# Designing a minibinder against an Oscillospiraceae lipoprotein

The target is a lipoprotein from Oscillospiraceae, or possibly one domain of it. The site is a largely acidic surface of strands, loops and a helix, together with part of the hydrophobic N-terminal helix.

Target sequence: MKKLILILSLLLALSGCGQKTSPVVPDVPPTAPETAAPETAAPETTAPAVPAEDRNPTAAELGREEKKDLVFMVEGTEEAVPATLYIGQGYSIYIPDEGWRLEKDVDDGIPEDTWESTVNHDVELRVLHLGEKTLEQAQEWVTAEEDDYRLIEDKQGGLGGTDEEDREVMEVRFYPSGSQMYAVLYEYPMEAAEGFGARLSQITETFEVMQ

The starting design is a helical minibinder of 94 residues: SAARRRFRAAFRRFQRFGGTLASFLRHQRRFNRLQRRIQQGENYSARALYRYLRRALPRSSRGYLKRISDRVLRLLVRNASFEDFVEYLYVYNR

Computed backbone of the complex, before any changes:
Amino acid sequence: MKKLILILSLLLALSGCGQKTSPVVPDVPPTAPETAAPETAAPETTAPAVPAEDRNPTAAELGREEKKDLVFMVEGTEEAVPATLYIGQGYSIYIPDEGWRLEKDVDDGIPEDTWESTVNHDVELRVLHLGEKTLEQAQEWVTAEEDDYRLIEDKQGGLGGTDEEDREVMEVRFYPSGSQMYAVLYEYPMEAAEGFGARLSQITETFEVMQ
Amino acid sequence: SAARRRFRAAFRRFQRFGGTLASFLRHQRRFNRLQRRIQQGENYSARALYRYLRRALPRSSRGYLKRISDRVLRLLVRNASFEDFVEYLYVYNR
């Protein structure tokens, strides 16, 4: 009761401006200016003003098309969805042109590229560069990090399982590249498995590590 | 200022669980981005909010997030500053 009253007081004080416009943010210390992250999935290609020696390879250099249609089975019907090759650090993957938003982060030294569905925010696909790890170490790391899931090894060395309430599904696939390990993780609500599970699996089939 | 004092108090809570200043500022940006999306009409389930926010917390403190009811979580994310969210999470959510 006391916690709830205190929360409501705090929220009412903050909401008491009554405006839909940005209220004047008090002098929140802007110790680091927030650089806007890309709000939409954008190709990683850079402006051509820089020499190419330290850039990501082009689609042509990878031997992959810049664009292609991905064919999904959605509720028993084939759907061709235009997709664009995303060229990340050490990998490439085809992402549908619509319905996905990229967020890039580095979490405890682990680079993470996250595609959030803009159609269903319970749906994500993530690419992790796990660094130098064996398959077993990578499996242990992911199982510990995703501790709200009961992940079990499948026959291909990936992981799969559900959360404690059997409402969400997670699938994990591992991709060695020399001594480096990449993982692709995707998750979706169990009730959306026919719509998103197959799509995520097929998107993940397009993942390739770079030589 | 009062905002500066709230920042310091929230950061000290976060730091006790192993968070760094850089991590705190990164998570503040993530929280503010999520809040803007919700205020602009994007529809997040409570589970999606939980998943988005748990990744922003030190691992040792993620259990506190599970104690927040779905209704309160939605109110905090929509309306509170990140600093107030952190204070609720570690101080008022016991």
């Amino acid at each position: 009761m006391k916690k709830l009253i205190l929360i409501l007081s705090l929220l009412l004080a903050l909401s008491g401006c009554g405006q839909k416009t940005s209220p004047v943010v008090p002098d929140v210390p802007p110790t680091a200016p927030e650089t806007a992250a890309p709000e939409t999935a954008a190709p990683e290609t850079t402006a051509p003003a820089v020499p190419a020696e330290d850039r990501n390879p082009t689609a042509a250099e990878l031997g992959r098309e810049e664009k292609k249609d991905l064919v999904f089975m959605v509720e028993g019907t084939e759907e061709a969805v235009p997709a664009t090759l995303y060229i990340g650090q050490g990998y490439s993957i085809y992402i549908p042109d619509e319905g996905w938003r990229l967020e890039k982060d580095v979490d405890d030294g682990i680079p993470e590229d996250t595609w959030e569905s803009t159609v269903n925010h319970d749906v994500e696909l993530r690419v992790l560069h796990l660094g130098e790890k064996t398959l077993e170490q990578a499996q242990e790391w992911v199982t510990a990090e995703e501790d709200d899931y009961r992940l079990i090894e499948d026959k291909q060395g990936g992981l799969g399982g559900t959360d404690e309430e059997d409402r969400e599904v997670m699938e994990v696939r591992f991709y060695p590249s020399g001594s480096q390990m990449y993982a692709v993780l995707y998750e979706y609500p169990m009730e959306a498995a026919e719509g998103f599970g197959a799509r995520l699996s097929q998107i993940t089939e397009t993942f390739e590590v770079m030589q | 200022s009062a905002a500066r004092r709230r920042f310091r108090a929230a950061f000290r809570r976060f730091q006790r669980f192993g968070g760094t200043l850089a991590s705190f500022l990164r998570h503040q940006r993530r929280f503010n981005r999520l809040q803007r999306r919700i205020q602009q009409g994007e529809n997040y389930s409570a589970r999606a909010l939980y998943r988005y926010l748990r990744r922003a917390l030190p691992r040792s403190s993620r259990g506190y997030l599970k104690r927040i009811s779905d209704r309160v979580l939605r109110l905090l994310v929509r309306n509170a500053s990140f600093e107030d969210f952190v204070e609720y999470l570690y101080v008022y959510n016991r």

Nothing here is measured: every structure and outcome is computed. Each variant is made from the working design, the best so far, and its mutations are carried forward only if it improves on that design.

1. With R62->E, the predicted association of the binder with the target deteriorates sharply. R62, in binder helix 4, forms a salt bridge with target E145, and the variant has no reliable pose. A likely reason is that reversing the charge turns an attraction into a repulsion.

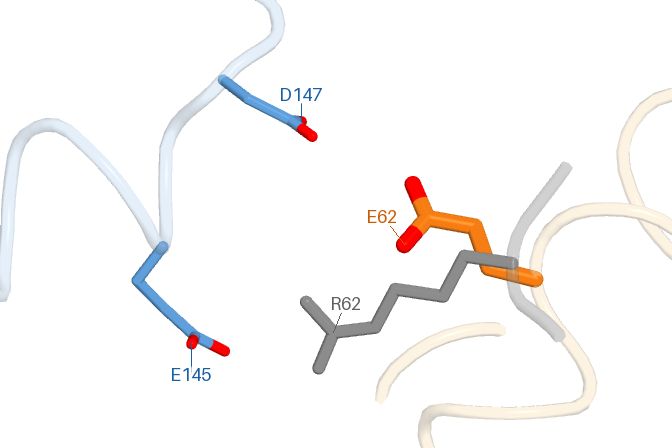
R62->E beside target E145 and D147, with the old side chain gray, the new one orange and target residues blue. In every panel, a dashed line is a polar contact in that particular model; some don't hold up in repeat predictions, and the text doesn't count them.

2. R55->D in the binder, compared with the working design, produces much looser predicted binding. From helix 3, R55 pairs with target E124 and E187 while lying against the like-charged R126. With aspartate, the binder cannot be placed with confidence, which suggests that the acidic neighbours matter more than the basic one.

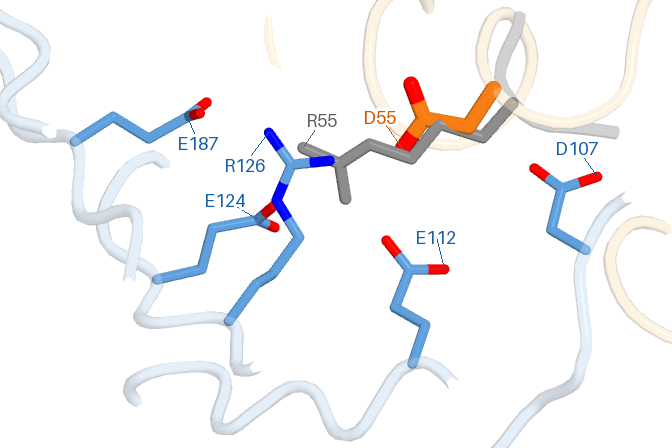
R55->D with target E124, R126 and E187.

3. Should Y52->H be made, recognition of the target is expected to continue about unaltered. Y52, in helix 3, rests on target E103 and hydrogen-bonds to it, whereas histidine only grazes target E116 and E124. The pose shifts: binder R51 loses a hydrogen bond to the backbone of target D122, while binder R30 gains a possibly compensating salt bridge with target E112.

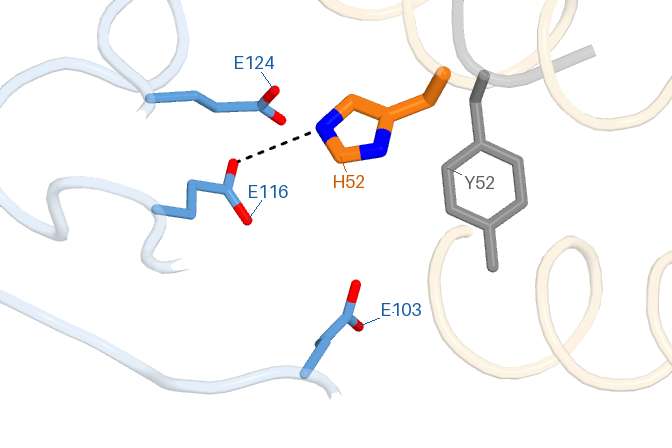
Y52->H with target E103, E116 and E124.

4. With R94->H, the modelled association seems to hold. The binder's C-terminal arginine only brushes target K3, and histidine makes no lasting contact, so there appears to be little at stake here.

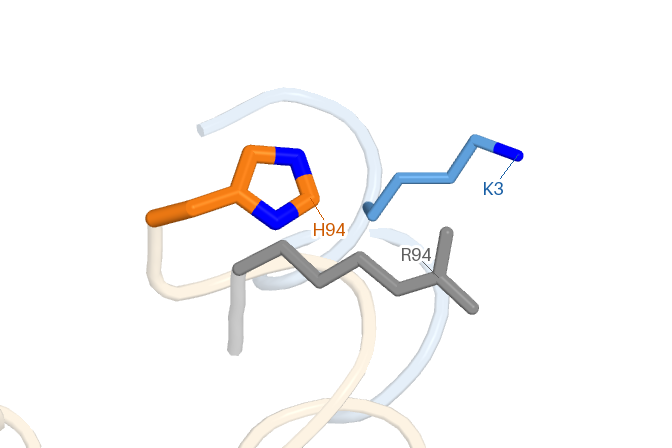
R94->H with target K3.

5. R37->H in binder helix 2 produces roughly equivalent predicted binding. Arginine forms salt bridges with target E103 and E116 but lies against the positive target R101. Histidine gives up the bridges and hydrogen-bonds to R101, so relief of repulsion may offset the loss. In the shifted pose, binder R30 also pairs with target E112, and binder R51 no longer rests on target E187.

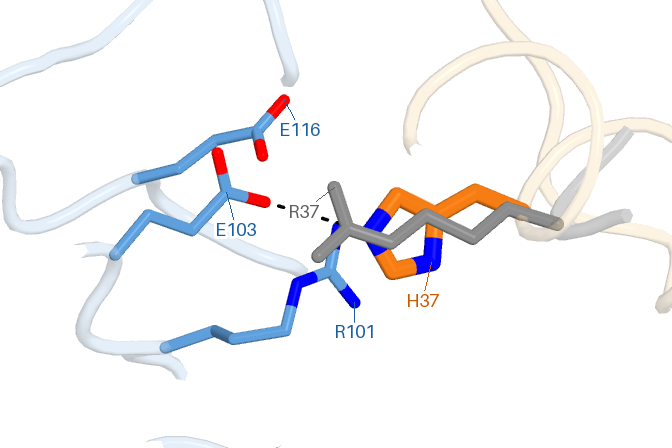
R37->H with target R101, E103 and E116.

6. Should F7->I and R26->K be made together, predicted recognition will stay much the same. Position 7, in binder helix 1, has no steady partner on the target before or after. In helix 2, lysine keeps the salt bridges that R26 makes with target D105 and D107, suggesting that either positive side chain serves.

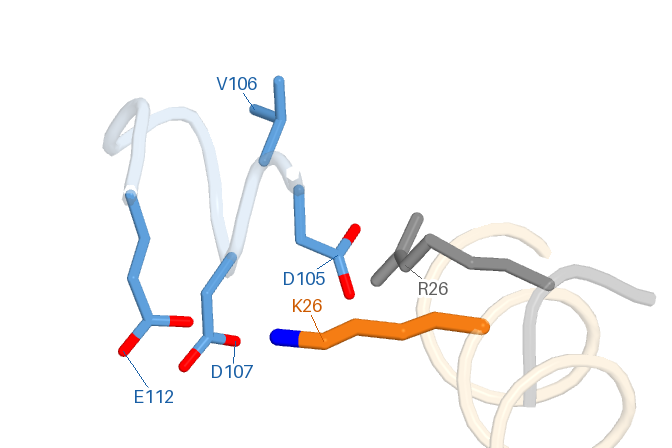
R26->K with target D105, V106, D107 and E112.

7. With E42->L, the computed association worsens greatly. E42, in the loop between binder helices 2 and 3, forms a salt bridge with target R101 and a hydrogen bond to target H121. Leucine can make neither, which may be why no dependable pose emerges.

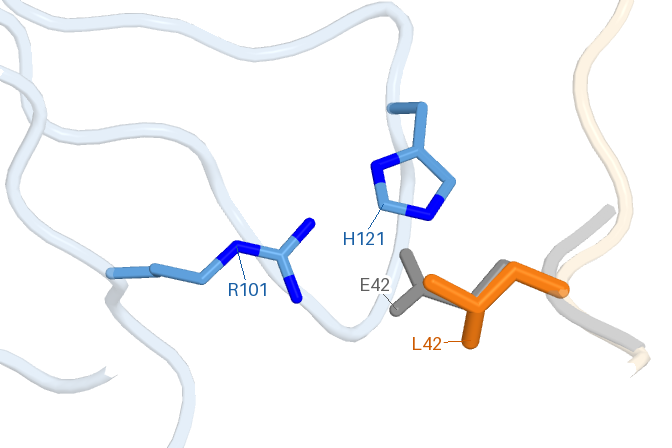
E42->L laid onto the earlier design's pose, with target R101 and H121.

8. E42->S and R51->Y together produce far looser predicted binding. Serine lacks the charge that pairs with target R101. R51, in helix 3, bridges to target E168 and E187 and hydrogen-bonds to the backbone of target H121 and D122, a network that tyrosine is unlikely to reproduce. The variant's placement is uncertain, and the cost cannot be divided between the mutations.

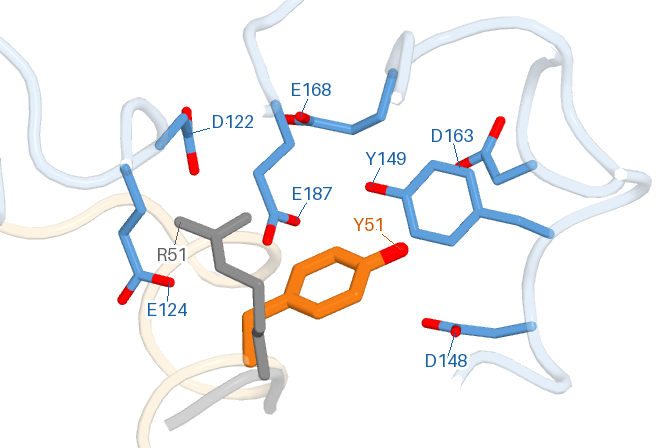
R51->Y laid onto the earlier design's pose, with target D122, E168 and E187.

9. Should E42->W be made, recognition is predicted to deteriorate severely. As with leucine, no convincing complex forms in the model. A large aromatic ring is apparently no substitute for the carboxylate that engages target R101 and H121.

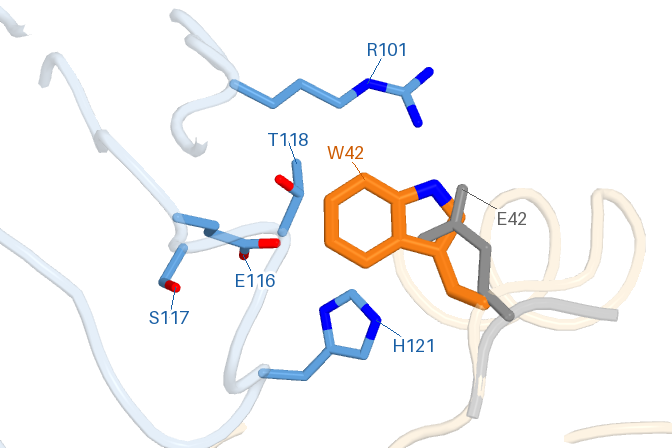
E42->W with target R101, E116 and H121.

10. With R36->Y and R51->Q, the predicted association deteriorates. Position 36, in binder helix 2, makes no stable target contact in either form. Glutamine at 51 loses the arginine's salt bridges and backbone hydrogen bonds, and only skims target Y149 and E187. That loss is the likelier cause, though it is not tested alone, and a new salt bridge from binder K66 to target D148 does not rescue the variant.

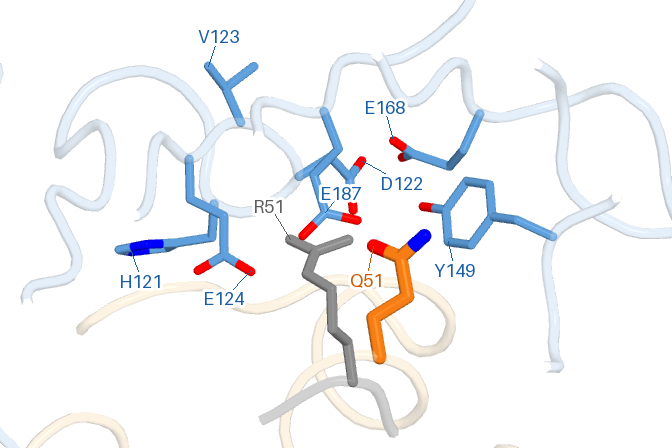
R51->Q with target H121, D122, Y149, E168 and E187.

11. R47->W in binder helix 3, compared with the working design, produces tighter predicted binding. Arginine's salt bridges with target D163 and E168 give way to a broad ring lying against target D148, Y149, R167 and E168. As the pose shifts, binder Y50 settles on target D148 with a hydrogen bond and binder R51 meets target E124, while binder Y92 leaves target L6. The new packing plausibly outweighs the lost charge pairs. W47 joins the working design.

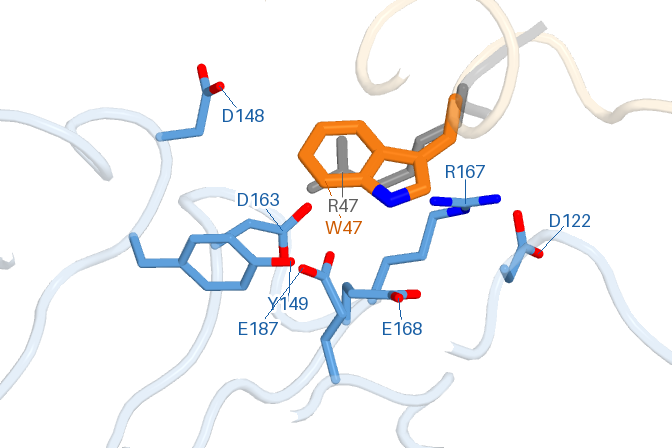
R47->W with target D148, Y149, D163, R167 and E168.

12. Should R54->N and R59->S be made, predicted recognition will fall off steeply. In the working design, R54 in helix 3 pairs with target E146, D147 and D148 and hydrogen-bonds to the backbone of E145. R59 in helix 4 pairs with target E145 and rests on A144. Of the shorter, neutral replacements, N54 scarcely reaches D148 and S59 holds nothing. The pose moves, and binder W47 loses target R167. This acidic stretch seems to need positive partners, though each arginine's share is unknown.

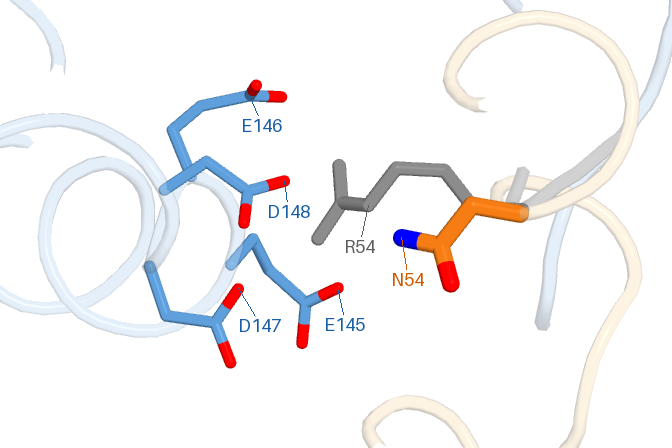
R54->N with target E145, E146, D147 and D148.

13. With R37->E and E42->Y, the modelled association becomes much weaker. Binder E37 pairs with target R101 in place of E103 and E116, while Y42 keeps only a glancing contact with target H121. The pose shifts, and binder R54 loses its bridge to target E146. Moving the acid to 37 thus fails to preserve the interface, perhaps because E42 is missed, perhaps because E37 repels the nearby glutamates.

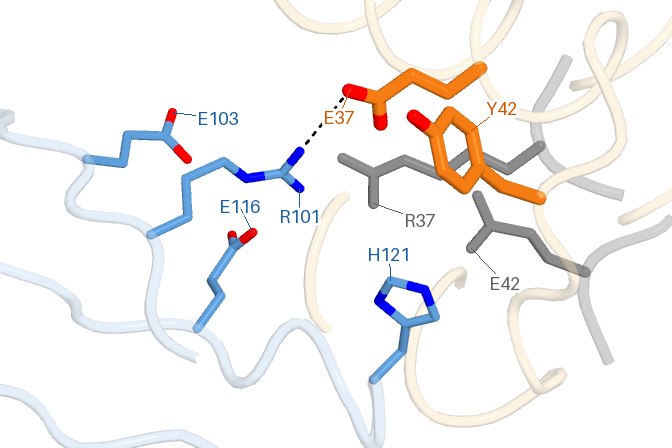
R37->E and E42->Y with target R101, E103, E116 and H121.

14. S45->Y and W47->K in the binder produce much looser predicted binding. The loop residue S45 hydrogen-bonds to target D122, and W47 covers target D148, Y149, R167 and E168. The variant has no trustworthy pose. Tyrosine may crowd the loop and lysine lacks the ring's flat surface, but neither effect is isolated.

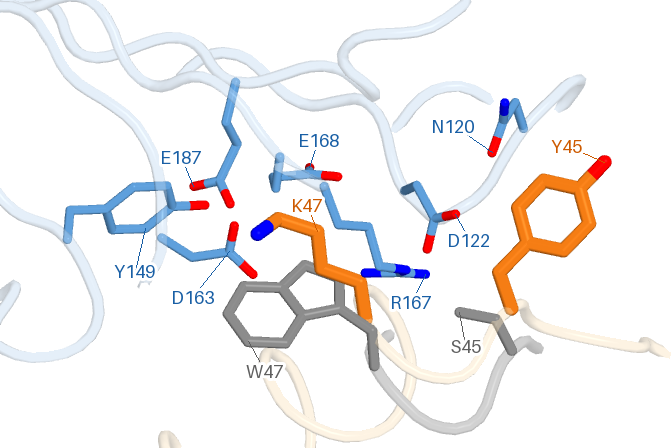
W47->K and S45->Y laid onto the earlier design's pose, with target D122, Y149, R167 and E168.

15. Should R13->L be made, recognition is expected to remain about level. Neither side chain at this position in binder helix 1 engages the target steadily. The pose shifts and binder W47 parts from target R167, so that contact appears dispensable.

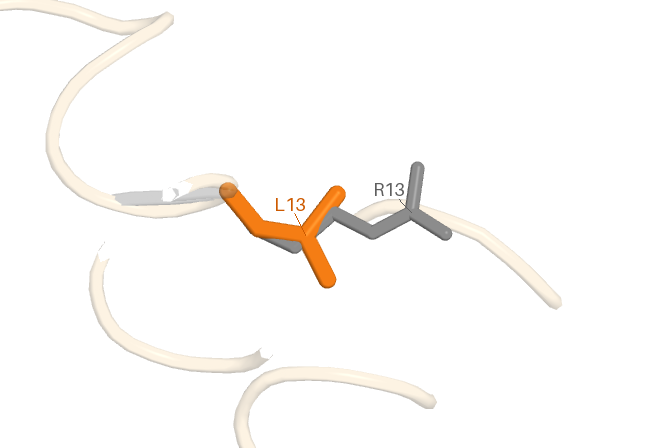
R13->L, with the old binder laid onto the new pose and no target residue near enough to draw.

16. With H27->F and V72->T, the predicted association improves. Position 27, in binder helix 2, has no steady target contact either way, and threonine at 72, in helix 5, gives up valine's contact with target L4. In the shifted pose, binder R51 gains salt bridges with target E146 and D148, nears target R126, and loses its hydrogen bonds to the backbone of target H121 and D122. Binder W47 leaves target R167. The mutated residues' own contacts do not explain the gain, and neither can be credited alone. Both join the working design.

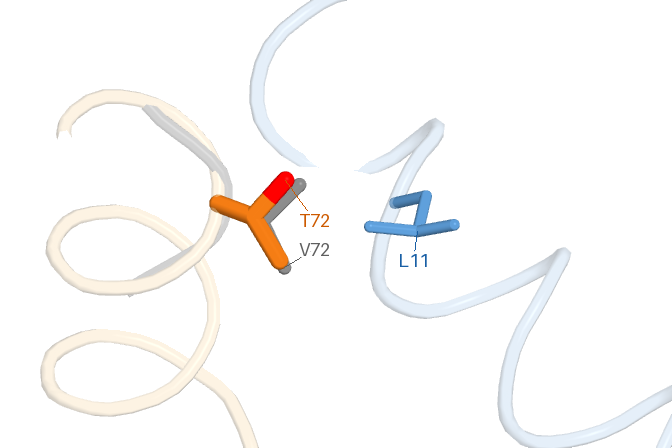
V72->T with target L11, the old binder laid onto the new pose.

17. L49->V and N79->L, compared with the working design, produce about equivalent predicted binding. Position 49, in binder helix 3, stays without a steady target partner, while L79, in helix 5, gains only faint contact with target L14 and S15. The pose shifts, and binder R51 returns to the backbone of target H121 and D122, leaving target E146, D148 and R126. Its two arrangements therefore seem comparable.

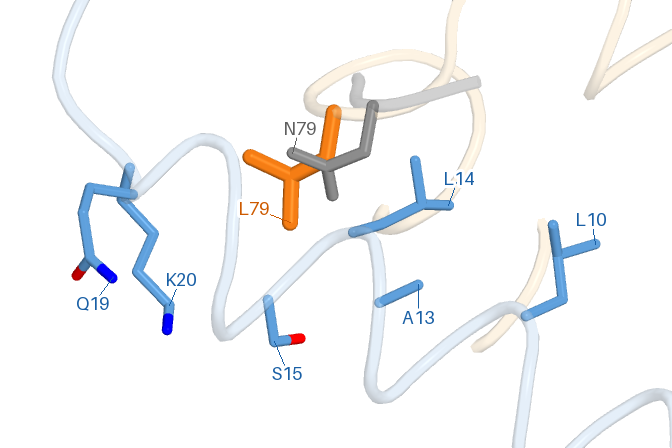
N79->L with target L10, A13, L14 and S15.

The best design overall is variant 16, which carries H27->F, R47->W and V72->T and is predicted to bind far better than the start.

Final sequence: SAARRRFRAAFRRFQRFGGTLASFLRFQRRFNRLQRRIQQGENYSAWALYRYLRRALPRSSRGYLKRISDRTLRLLVRNASFEDFVEYLYVYNR

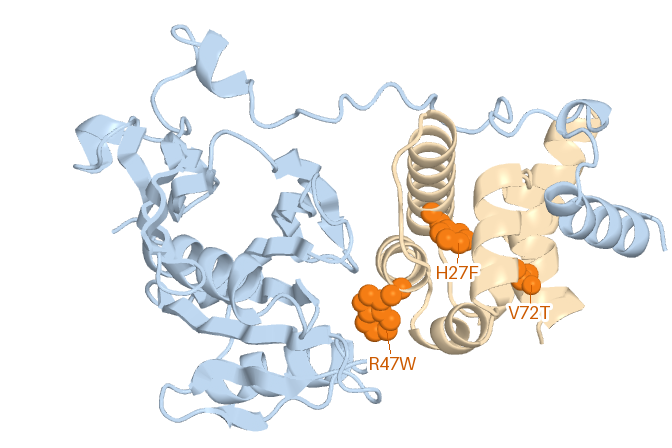
The final complex, with the target pale blue, the binder pale orange and side chains that differ from the start as orange spheres.

The predictions favor long, positive side chains facing the target's acids. Binder R51, R54, R55, R59 and R62 serve target E124, E187 and the stretch from E145 to D148, with the clearest evidence for R55 and R62, each mutated alone. In helix 2, binder R26, R30, R33 and R37 meet target E103, D105, D107 and E116, with lysine tolerated at 26 and histidine at 37.

The predictions also favor glutamate at binder position 42, opposite target R101 and H121, and tryptophan at 47, against target D148, Y149 and E168. Binder S45 and Y50 add hydrogen bonds, while Y88 and Y92 lie on the target's N-terminal helix, a contribution left untested. F27 and T72 are favored as a pair, for unclear reasons. The changes to avoid, on these predictions, are acids at 55 or 62, hydrophobic or aromatic residues at 42 and, judging from paired mutations, neutral residues at 51 or at 54 and 59 together, and tyrosine at 45 combined with lysine at 47.